The target is an LpdD-like chaperone-like domain-containing protein from Bacillota.

Target sequence: MINLIEKQIVLLDRIVQVSVCRTECGIQVLIAGGDRSHIGAVSIVDEKSNLISHVFEGHKDHVISDRWAVKLYERFLVPVVVSAGIHYDKITPDGIKTVIEEIEKLLEEVMAYE

Starting binder, a nanobody (VHH) numbered sequentially along its chain: QLQLVESGGGLVQAGGSLRLSCTASGFIAGMGWFRQGPGKEREFVASIRWSDGITYYADSVKGRFTISRDNAKNTLYLQMNSLKSEDTAVYYCATLFIAEWEDILFYIIDYWGKGTRVTVSS

Predicted structure:
């Protein structure tokens, strides 16, 4: 069975989309938005609890993708892959903090599913 | 369930040294040390990203403290040299997700240890 959860928020005046595809044996997540969507980082927690991450040049999205991959693995005990790419052209340190806080709230919502 | 076990705190004279250690029982993306002095908020001390060993230090401890790890033992160390009275605090081990952007650190704490007290006497 495939369960698709889609969440969309307005974050720093731009759309951020989170898509979570939950299957019997794995979870795939896409987090994208801001001024431009891109791939910033990909994080994988495999069936042996290994975290594997790749960060695209100049990006910091692995804070988000690593966090989601680890926490969803801990919650649901299946392999997880997370692709995160949230880009804002002129984001400030306070803006980054806001992005992290709001994306963390979405993670809490996803982890609450049965 | 991840567990953090800290050790190495104690009483030391100013100018002395202590070595803290912290062992994690689970999954680690990064680990670090934080401290909370009397009447102060908990503050960042040092961290290491587990995948590549990159280290980060608070300005107040650079040159005096050295963070290191033993991957085989899932153990984090903090070597504290040239200790000052202002280093007196409860030191907390933590697991975390950390990145740097334009010389600013941002992190998400996953699990906290119980803390180990360091007292530096004059």
């Amino acid at each position: 069975m495939i369960n698709l959860i889609e969440k969309q928020i307005v974050l720093l005046d731009r759309i951020v989309q989170v898509s979570v595809c939950r299957t019997e044996c794995g979870i795939q997540v896409l987090i994208a938005g801001g001024d431009r969507s891109h791939i910033g980082a990909v994080s994988i927690v495999d069936e042996k609890s290994n975290l594997i991450s790749h960060v695209f040049e100049g990006h910091k999205d692995h804070v988000i993708s690593d966090r989601w991959a680890v926490k969803l693995y801990e919650r649901f005990l299946v392999p997880v892959v997370v692709s995160a790419g949230i880009h804002y052209d002129k984001i400030t340190p306070d803006g980054i903090k806001t992005v992290i806080e709001e994306i963390e709230k979405l993670l809490e919502e996803v982890m609450a599913y049965e | 369930q991840l567990q953090l076990v800290e050790s190495g705190g104690g009483l030391v004279q100013a100018g002395g040294s202590l070595r803290l250690s912290c062992t994690a029982s689970g999954f680690i993306a990064g680990m670090g040390w934080f401290r909370q002095g009397p009447g102060k908020e908990r503050e960042f001390v040092a961290s290491i990203r587990w995948s590549d060993g990159i280290t980060y230090y608070a300005d107040s401890v650079k040159g005096r403290f050295t963070i290191s790890r033993d991957n085989a033992k899932n153990t984090l160390y903090l070597q504290m040299n040239s200790l000052k009275s202002e280093d007196t605090a409860v030191y907390y081990c933590a697991t975390l997700f950390i990145a740097e952007w334009e010389d600013i650190l941002f992190y998400i704490i996953d699990y906290w240890g119980k803390g180990t007290r360091v007292t530096v006497s004059s």

All structures here are computer models, and the effects on binding are predicted from them rather than measured.

## Trial 1: I104T

Binder I104 rests against target P93. Suppose I104T is introduced: what happens to binding?

Result: It probably weakens, and the starting design remains the running best. The mutant has no reliable placement on the target. In this setting, the smaller, more polar threonine may be a poor substitute for a hydrophobic contact with proline.

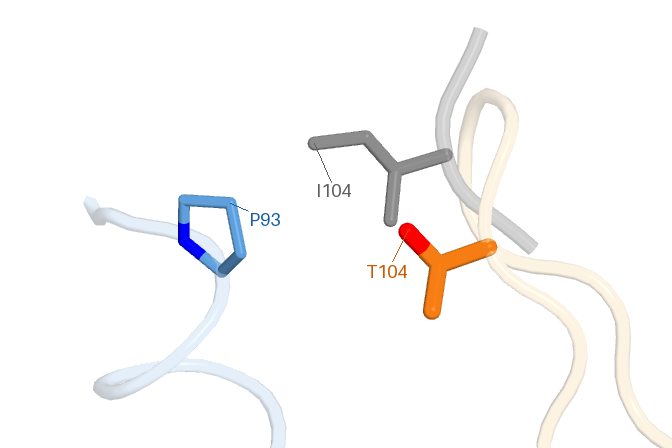
Binder I104T beside target P93, with the old side chain in gray, the new one in orange and the target in blue. Only one of the repeated predictions is pictured each time, with dashes for its possible hydrogen bonds; a bond that most other predictions lack is treated as absent in the text.

## Trial 2: I108N

Binder I108 nestles among target V63, R67 and I100. By your best estimate, does I108N strengthen, weaken or preserve binding?

Result: It weakens binding greatly, by this estimate, and is dropped. No dependable complex emerges. A likely reason is that asparagine brings an amide, which needs hydrogen-bond partners, into a largely nonpolar patch.

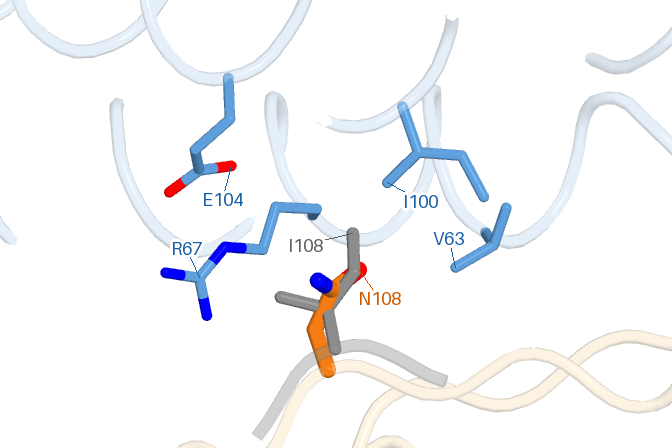
Binder I108N among target V63, R67, I100 and E104.

## Trial 3: I109P

Binder I109 only grazes target R67. How does I109P alter the way the binder recognises the target?

Result: Predicted recognition worsens sharply, so I109 stays. The binding geometry becomes uncertain, and so small an original contact hardly explains the loss. Proline restricts the backbone and may misalign the neighbouring binder residues I108 and D110.

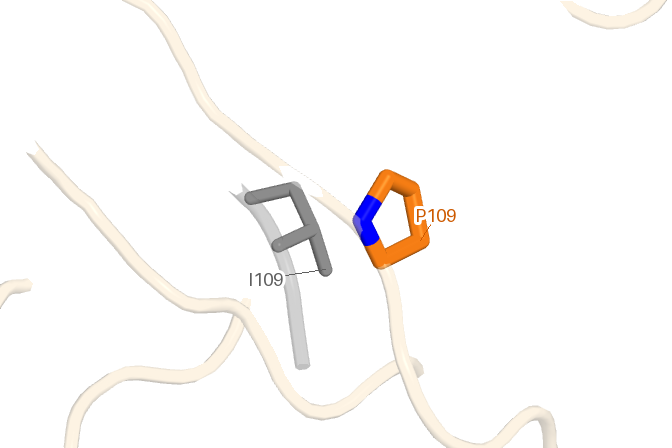
Binder I109P, with no target residue near enough to be drawn.

## Trial 4: D110E

Binder D110 forms salt bridges with target R67 and K71, close to the like-charged target E74. If you try D110E, what outcome do you anticipate?

Result: A decline in predicted binding, and D110 is retained. The model cannot place this variant with confidence. Since the charge is unchanged, length may be the issue: glutamate could carry its carboxylate past the positive partners or nearer to target E74.

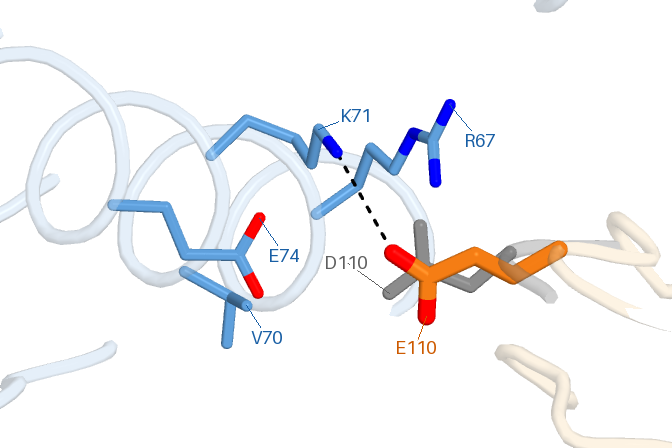
Binder D110E with target R67, V70, K71 and E74.

## Trial 5: F106W

Binder F106 lies against target I96 and I100. Suppose it is changed by F106W: what happens to binding?

Result: Probably little change at all, and the running best keeps F106. Tryptophan holds the same contacts and also reaches target P93 and K97, while binder Y111 loses its hydrogen bond to target E74. There seems to be room for a larger aromatic ring, with gains and losses roughly cancelling.

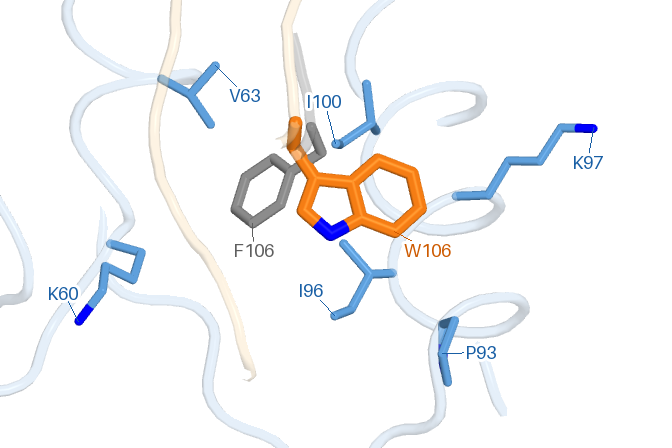
Binder F106W with target K60, V63, P93, I96, K97 and I100.

## Trial 6: D103G

Binder D103 makes no lasting contact with the target. Would you estimate that D103G strengthens, weakens or preserves binding?

Result: It weakens binding, by this estimate, and is set aside. The mutant's position on the target is unclear, and direct contacts do not explain the outcome. Glycine here may loosen the loop that presents binder W101, I104 and F106.

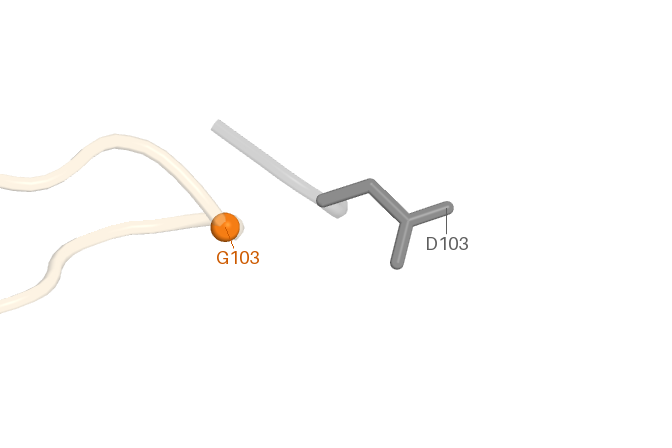
Binder D103G, with no target residue close enough to appear.

## Trial 7: F106R

The ring of binder F106 covers target I96 and I100. How does F106R alter recognition of the target?

Result: Recognition is predicted to become much worse, and F106 stays. No trustworthy arrangement of the complex is found. Because bulky tryptophan is tolerated, size alone is an unlikely cause; more probably, a charged side chain suits these isoleucines poorly.

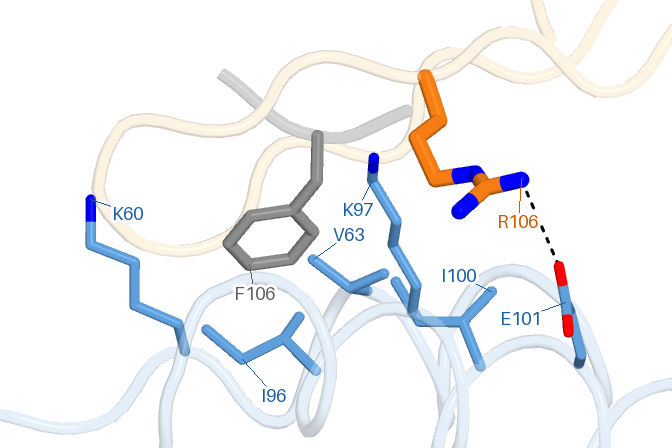
Binder F106R with target K60, V63, I96, K97, I100 and E101.

## Trial 8: A99G

Binder A99 lightly brushes target K60, H62 and V63. What outcome for binding do you anticipate from A99G?

Result: A predicted improvement, and A99G enters the running best. The glycine itself only skims target V63, but nearby contacts shift. Binder W101 gains target V99 while losing target K60, and binder I104 now reaches target I96. Removing the methyl group may give the loop the room or backbone freedom to settle onto this hydrophobic surface.

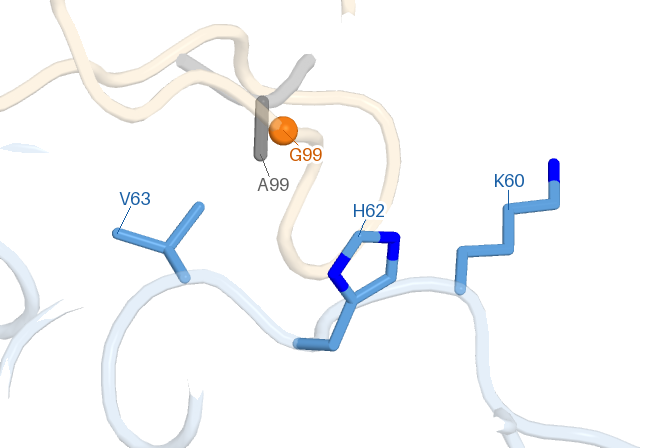
Binder A99G beside target K60, H62 and V63.

## Trial 9: F97Q

Binder F97 lies along a target helix, touching its D66, R67 and V70. Suppose F97Q is introduced: what becomes of binding?

Result: It probably weakens a great deal, so F97 is kept. The variant lacks a convincing bound position. A flat ring can cover valine and the carbon portions of charged side chains, which flexible, polar glutamine presumably does much less well.

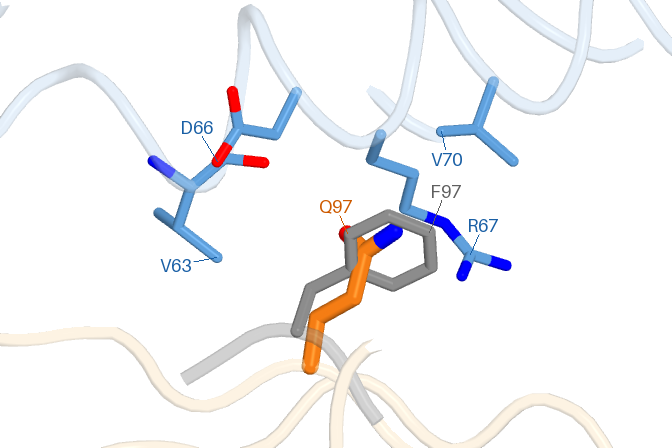
Binder F97Q with target V63, D66, R67 and V70.

## Trial 10: I108T

In the running best, binder I108 touches target V63, R67, I100 and E104. What is your estimate: does I108T strengthen, weaken or preserve binding?

Result: It weakens binding severely, by this estimate, and is not carried forward. Of those partners, threonine keeps only target R67. It branches like isoleucine but is shorter and polar, so it probably leaves the hydrophobic space by target V63 and I100 unfilled.

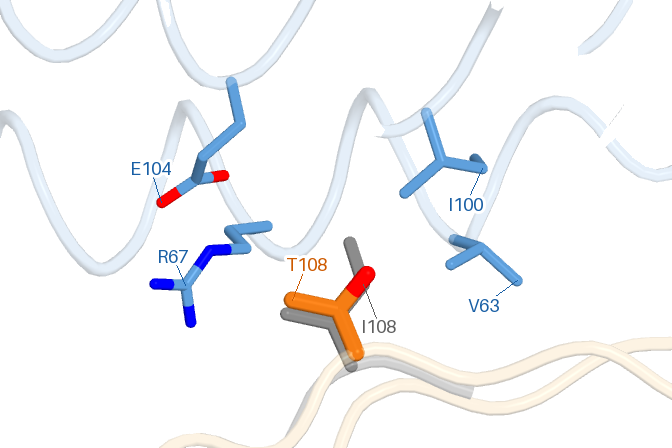
Binder I108T among target V63, R67, I100 and E104.

## Trial 11: F27W

Binder F27 fits between the target's strand residues V45, S49, N50 and L51 and its helical V70. How does F27W affect recognition?

Result: Modelled recognition worsens greatly, and F27 stays. Tryptophan retains only target V70. Elsewhere, binder R49 loses target H62, binder I108 loses target V63, and binder D110 is no longer close to target E74. Such scattered changes suggest that the larger ring fits poorly and shifts the whole binder.

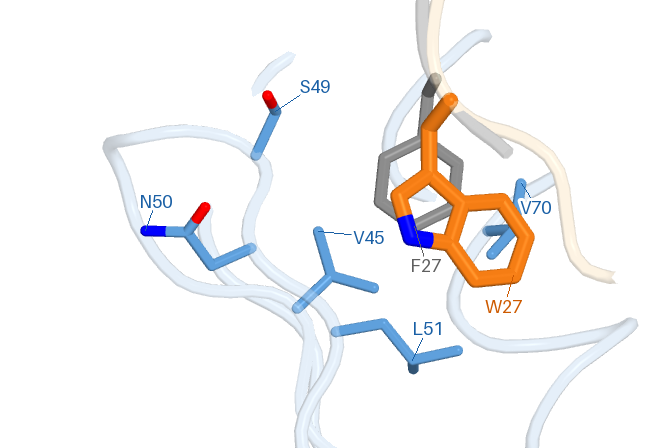
Binder F27W with target V45, S49, N50, L51 and V70.

## Trial 12: I104T with G99

With A99G in place, binder I104 touches target P93 and I96. If you try I104T on this background, what do you anticipate?

Result: An improvement in predicted binding, so I104T joins A99G in the running best. Threonine keeps target I96 and gives up target P93. The backbone of binder I98 gains a hydrogen bond to target H62, binder E100 forms a backbone-to-backbone hydrogen bond with target H59, and binder W101 regains target K60.

The same mutation is unfavourable in the starting design, which differs only at binder position 99. Glycine there may let the loop use the smaller side chain to reach a closer fit. A mutation's effect can depend on its neighbours.

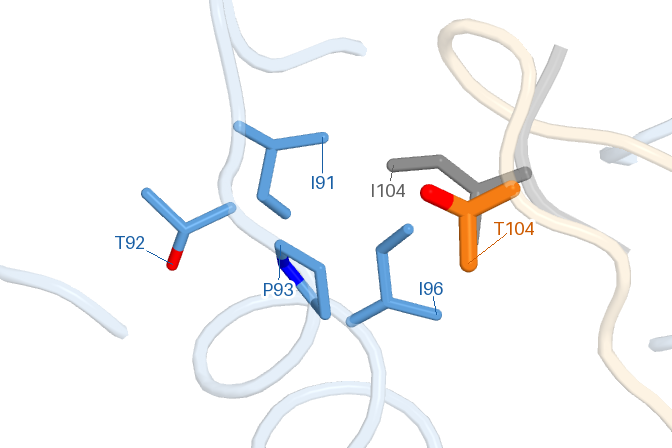
Binder I104T with target I91, T92, P93 and I96.

## Trial 13: I108V

Binder I108 still contacts target V63, R67, I100 and E104. Suppose I108V is made: what happens to binding?

Result: It probably becomes far weaker, and I108 is retained. Valine reaches only target R67. The backbone bond from binder E100 to target H59 disappears, as does a contact between binder W101 and target Y88. Taken with asparagine and threonine, this suggests that being nonpolar is not enough and that isoleucine's full reach matters.

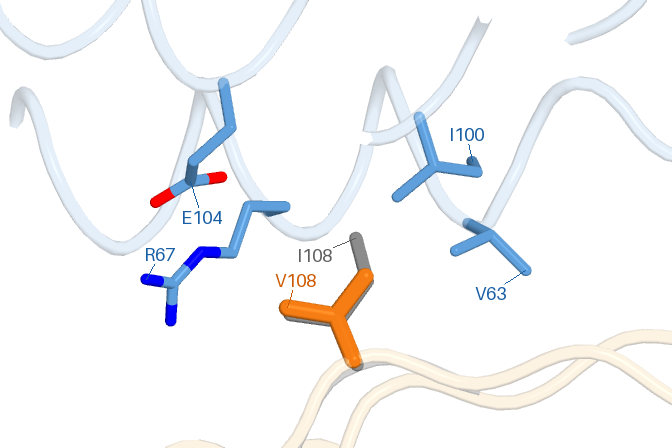
Binder I108V among target V63, R67, I100 and E104.

## Trial 14: G99S

Binder G99 makes glancing contact with target H59, H62 and V63. Do you estimate that G99S strengthens, weakens or preserves binding?

Result: It weakens binding greatly, by this estimate, so G99 stays. Serine presses against target H62 and binder F106 gains target P93. However, binder E100 loses its backbone bond to target H59, and binder W101 loses target Y88 and V99. As with alanine, even a small side chain seems to keep the loop from seating well.

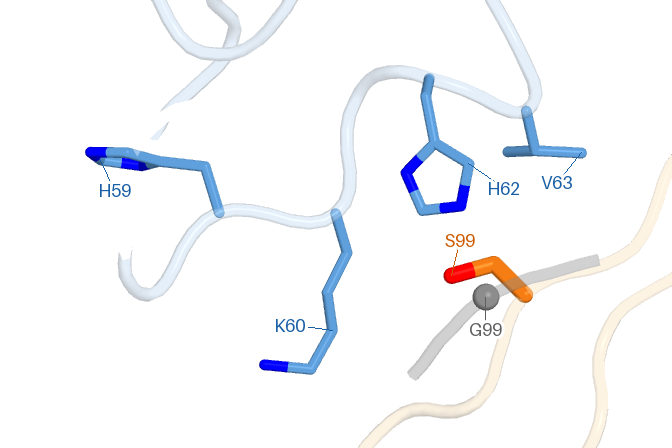
Binder G99S beside target H59, K60, H62 and V63.

## Trial 15: F97W

Binder F97 leans on target D66, R67 and V70. How does F97W change the way the target is recognised?

Result: Predicted recognition is about the same, and the running best keeps F97. Tryptophan preserves those contacts and adds target V63, but binder R49 and the backbone of binder I98 lose their hydrogen bonds to target H62. The position appears to accept either aromatic ring, with the added surface perhaps offset by the disturbance around that histidine.

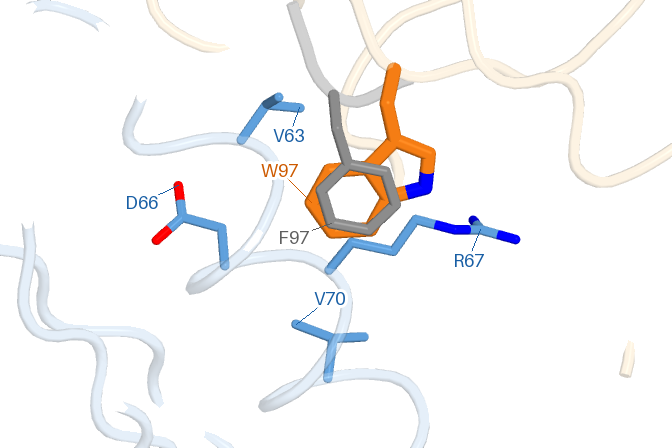
Binder F97W with target V63, D66, R67 and V70.

## Trial 16: I98Y

Binder I98 hydrogen-bonds to target H62 through its backbone. What would you anticipate for binding after I98Y?

Result: A steep predicted decline, and the mutation is dropped. That hydrogen bond survives, but binder E100 loses its backbone bond to target H59, binder W101 leaves target Y88, and binder F106 leaves target K60. The isoleucine side chain may support the loop's shape in a way the larger tyrosine cannot.

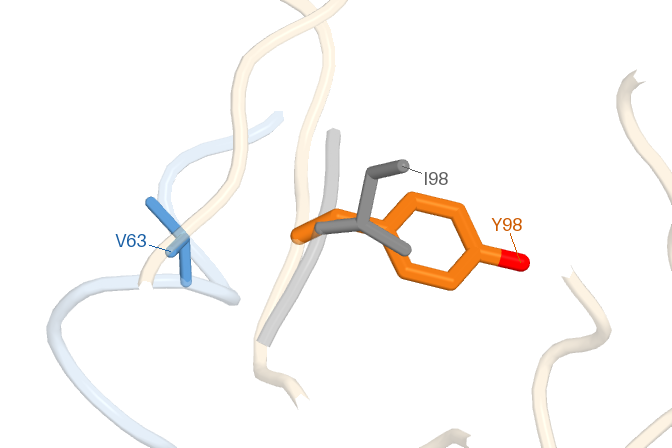
Binder I98Y near target V63.

## Trial 17: G99L

Binder G99 lies just within reach of target H59, H62 and V63. Suppose G99L is introduced: how does binding respond?

Result: It probably weakens drastically, and glycine is kept. The model finds no well-defined way to dock this variant. Alanine, serine and leucine all fare worse than glycine, which points to limited space or a backbone shape that favours glycine, whatever the replacement's polarity.

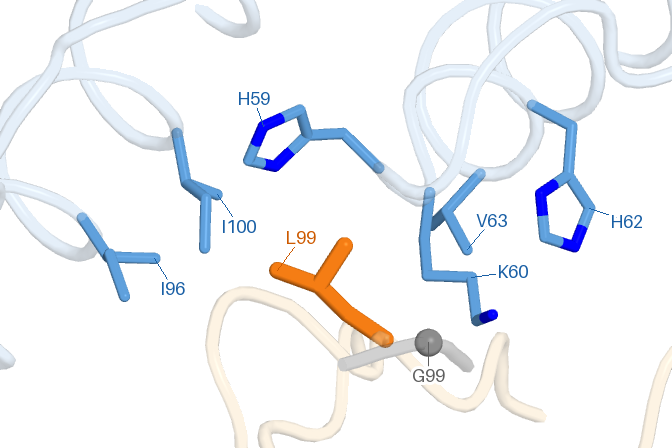
Binder G99L with target H59, K60, H62, V63, I96 and I100.

## Trial 18: S51I

Binder S51 has no consistent partner on the target. By your best estimate, does S51I strengthen, weaken or preserve binding?

Result: It strengthens binding, by this estimate, and joins A99G and I104T in the running best. The new isoleucine meets target L51 and S53 on a strand. Its longer, nonpolar side chain probably extends the interface over surface that serine leaves uncovered.

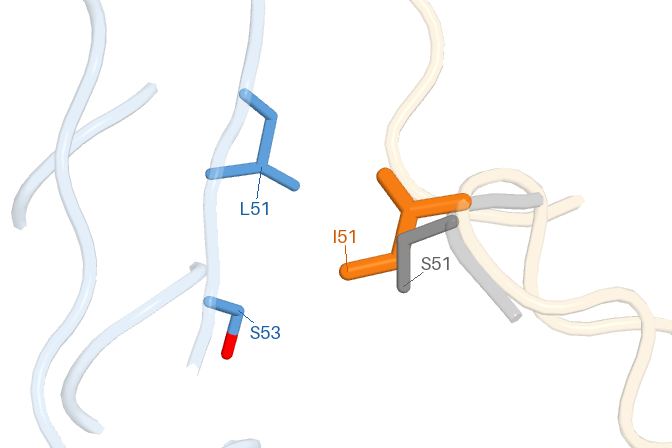
Binder S51I beside target L51 and S53.

## Trial 19: F106L

Binder F106 now spans target K60, V63, I96 and I100. How does F106L alter recognition?

Result: Predicted recognition worsens, so F106 stays. Leucine keeps only target V63 and I100. Binder E100 also loses its backbone bond to target H59, and binder W101 loses target Y88. With tryptophan tolerated and arginine strongly disfavoured, this site seems to prefer a broad aromatic face, which leucine only partly replaces.

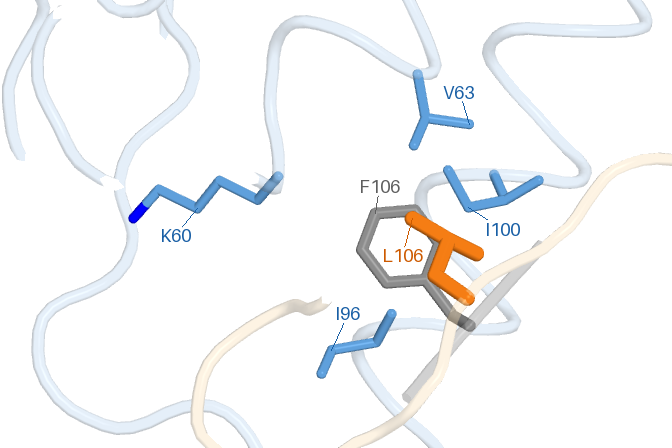
Binder F106L with target K60, V63, I96 and I100.

## What the predictions favour

The overall best design carries S51I, A99G and I104T. It is predicted to bind far better than the starting design, and its interface is modelled with confidence.

Final sequence: QLQLVESGGGLVQAGGSLRLSCTASGFIAGMGWFRQGPGKEREFVASIRWIDGITYYADSVKGRFTISRDNAKNTLYLQMNSLKSEDTAVYYCATLFIGEWEDTLFYIIDYWGKGTRVTVSS

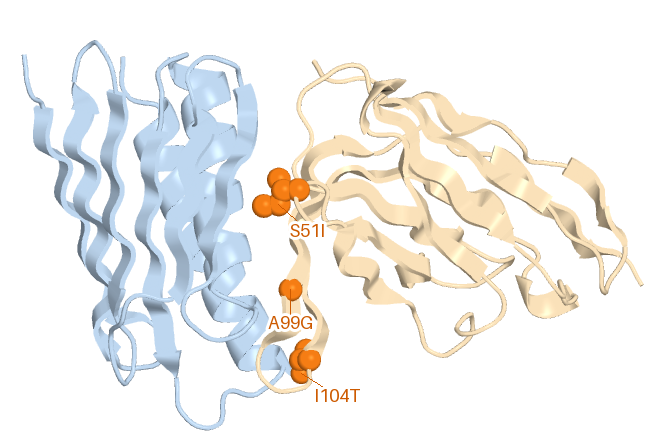
The whole final complex, with the target in pale blue, the binder in pale orange and the side chains that differ from the start as orange spheres.

The predictions favour a binder that covers the target's helices and adjoining strands with closely fitted hydrophobic side chains. Binder position 27 prefers phenylalanine to the larger tryptophan, and position 108 prefers isoleucine to every shorter replacement tried. Binder positions 97 and 106 favour an aromatic ring, either phenylalanine or tryptophan. Binder W101, never varied, covers target K60, Y88, I91, I96 and V99, while isoleucine at binder position 51 adds contact with the target strand.

Among polar contacts, the predictions prefer aspartate to glutamate at binder position 110, facing target R67 and K71. They also favour a loop seated so that the backbones of binder I98 and E100 bond to target H62 and H59. That arrangement comes with glycine at binder position 99 and threonine at 104, and the threonine helps only with the glycine present.

The changes to avoid, by these predictions, are polar or charged replacements at binder positions 97, 106 and 108, and adding a side chain at 99. Binder I98, D103 and I109 also call for care: their side chains contribute little direct contact, yet I98Y, D103G and I109P all lower predicted binding, probably by disturbing the loop that carries most of the interface.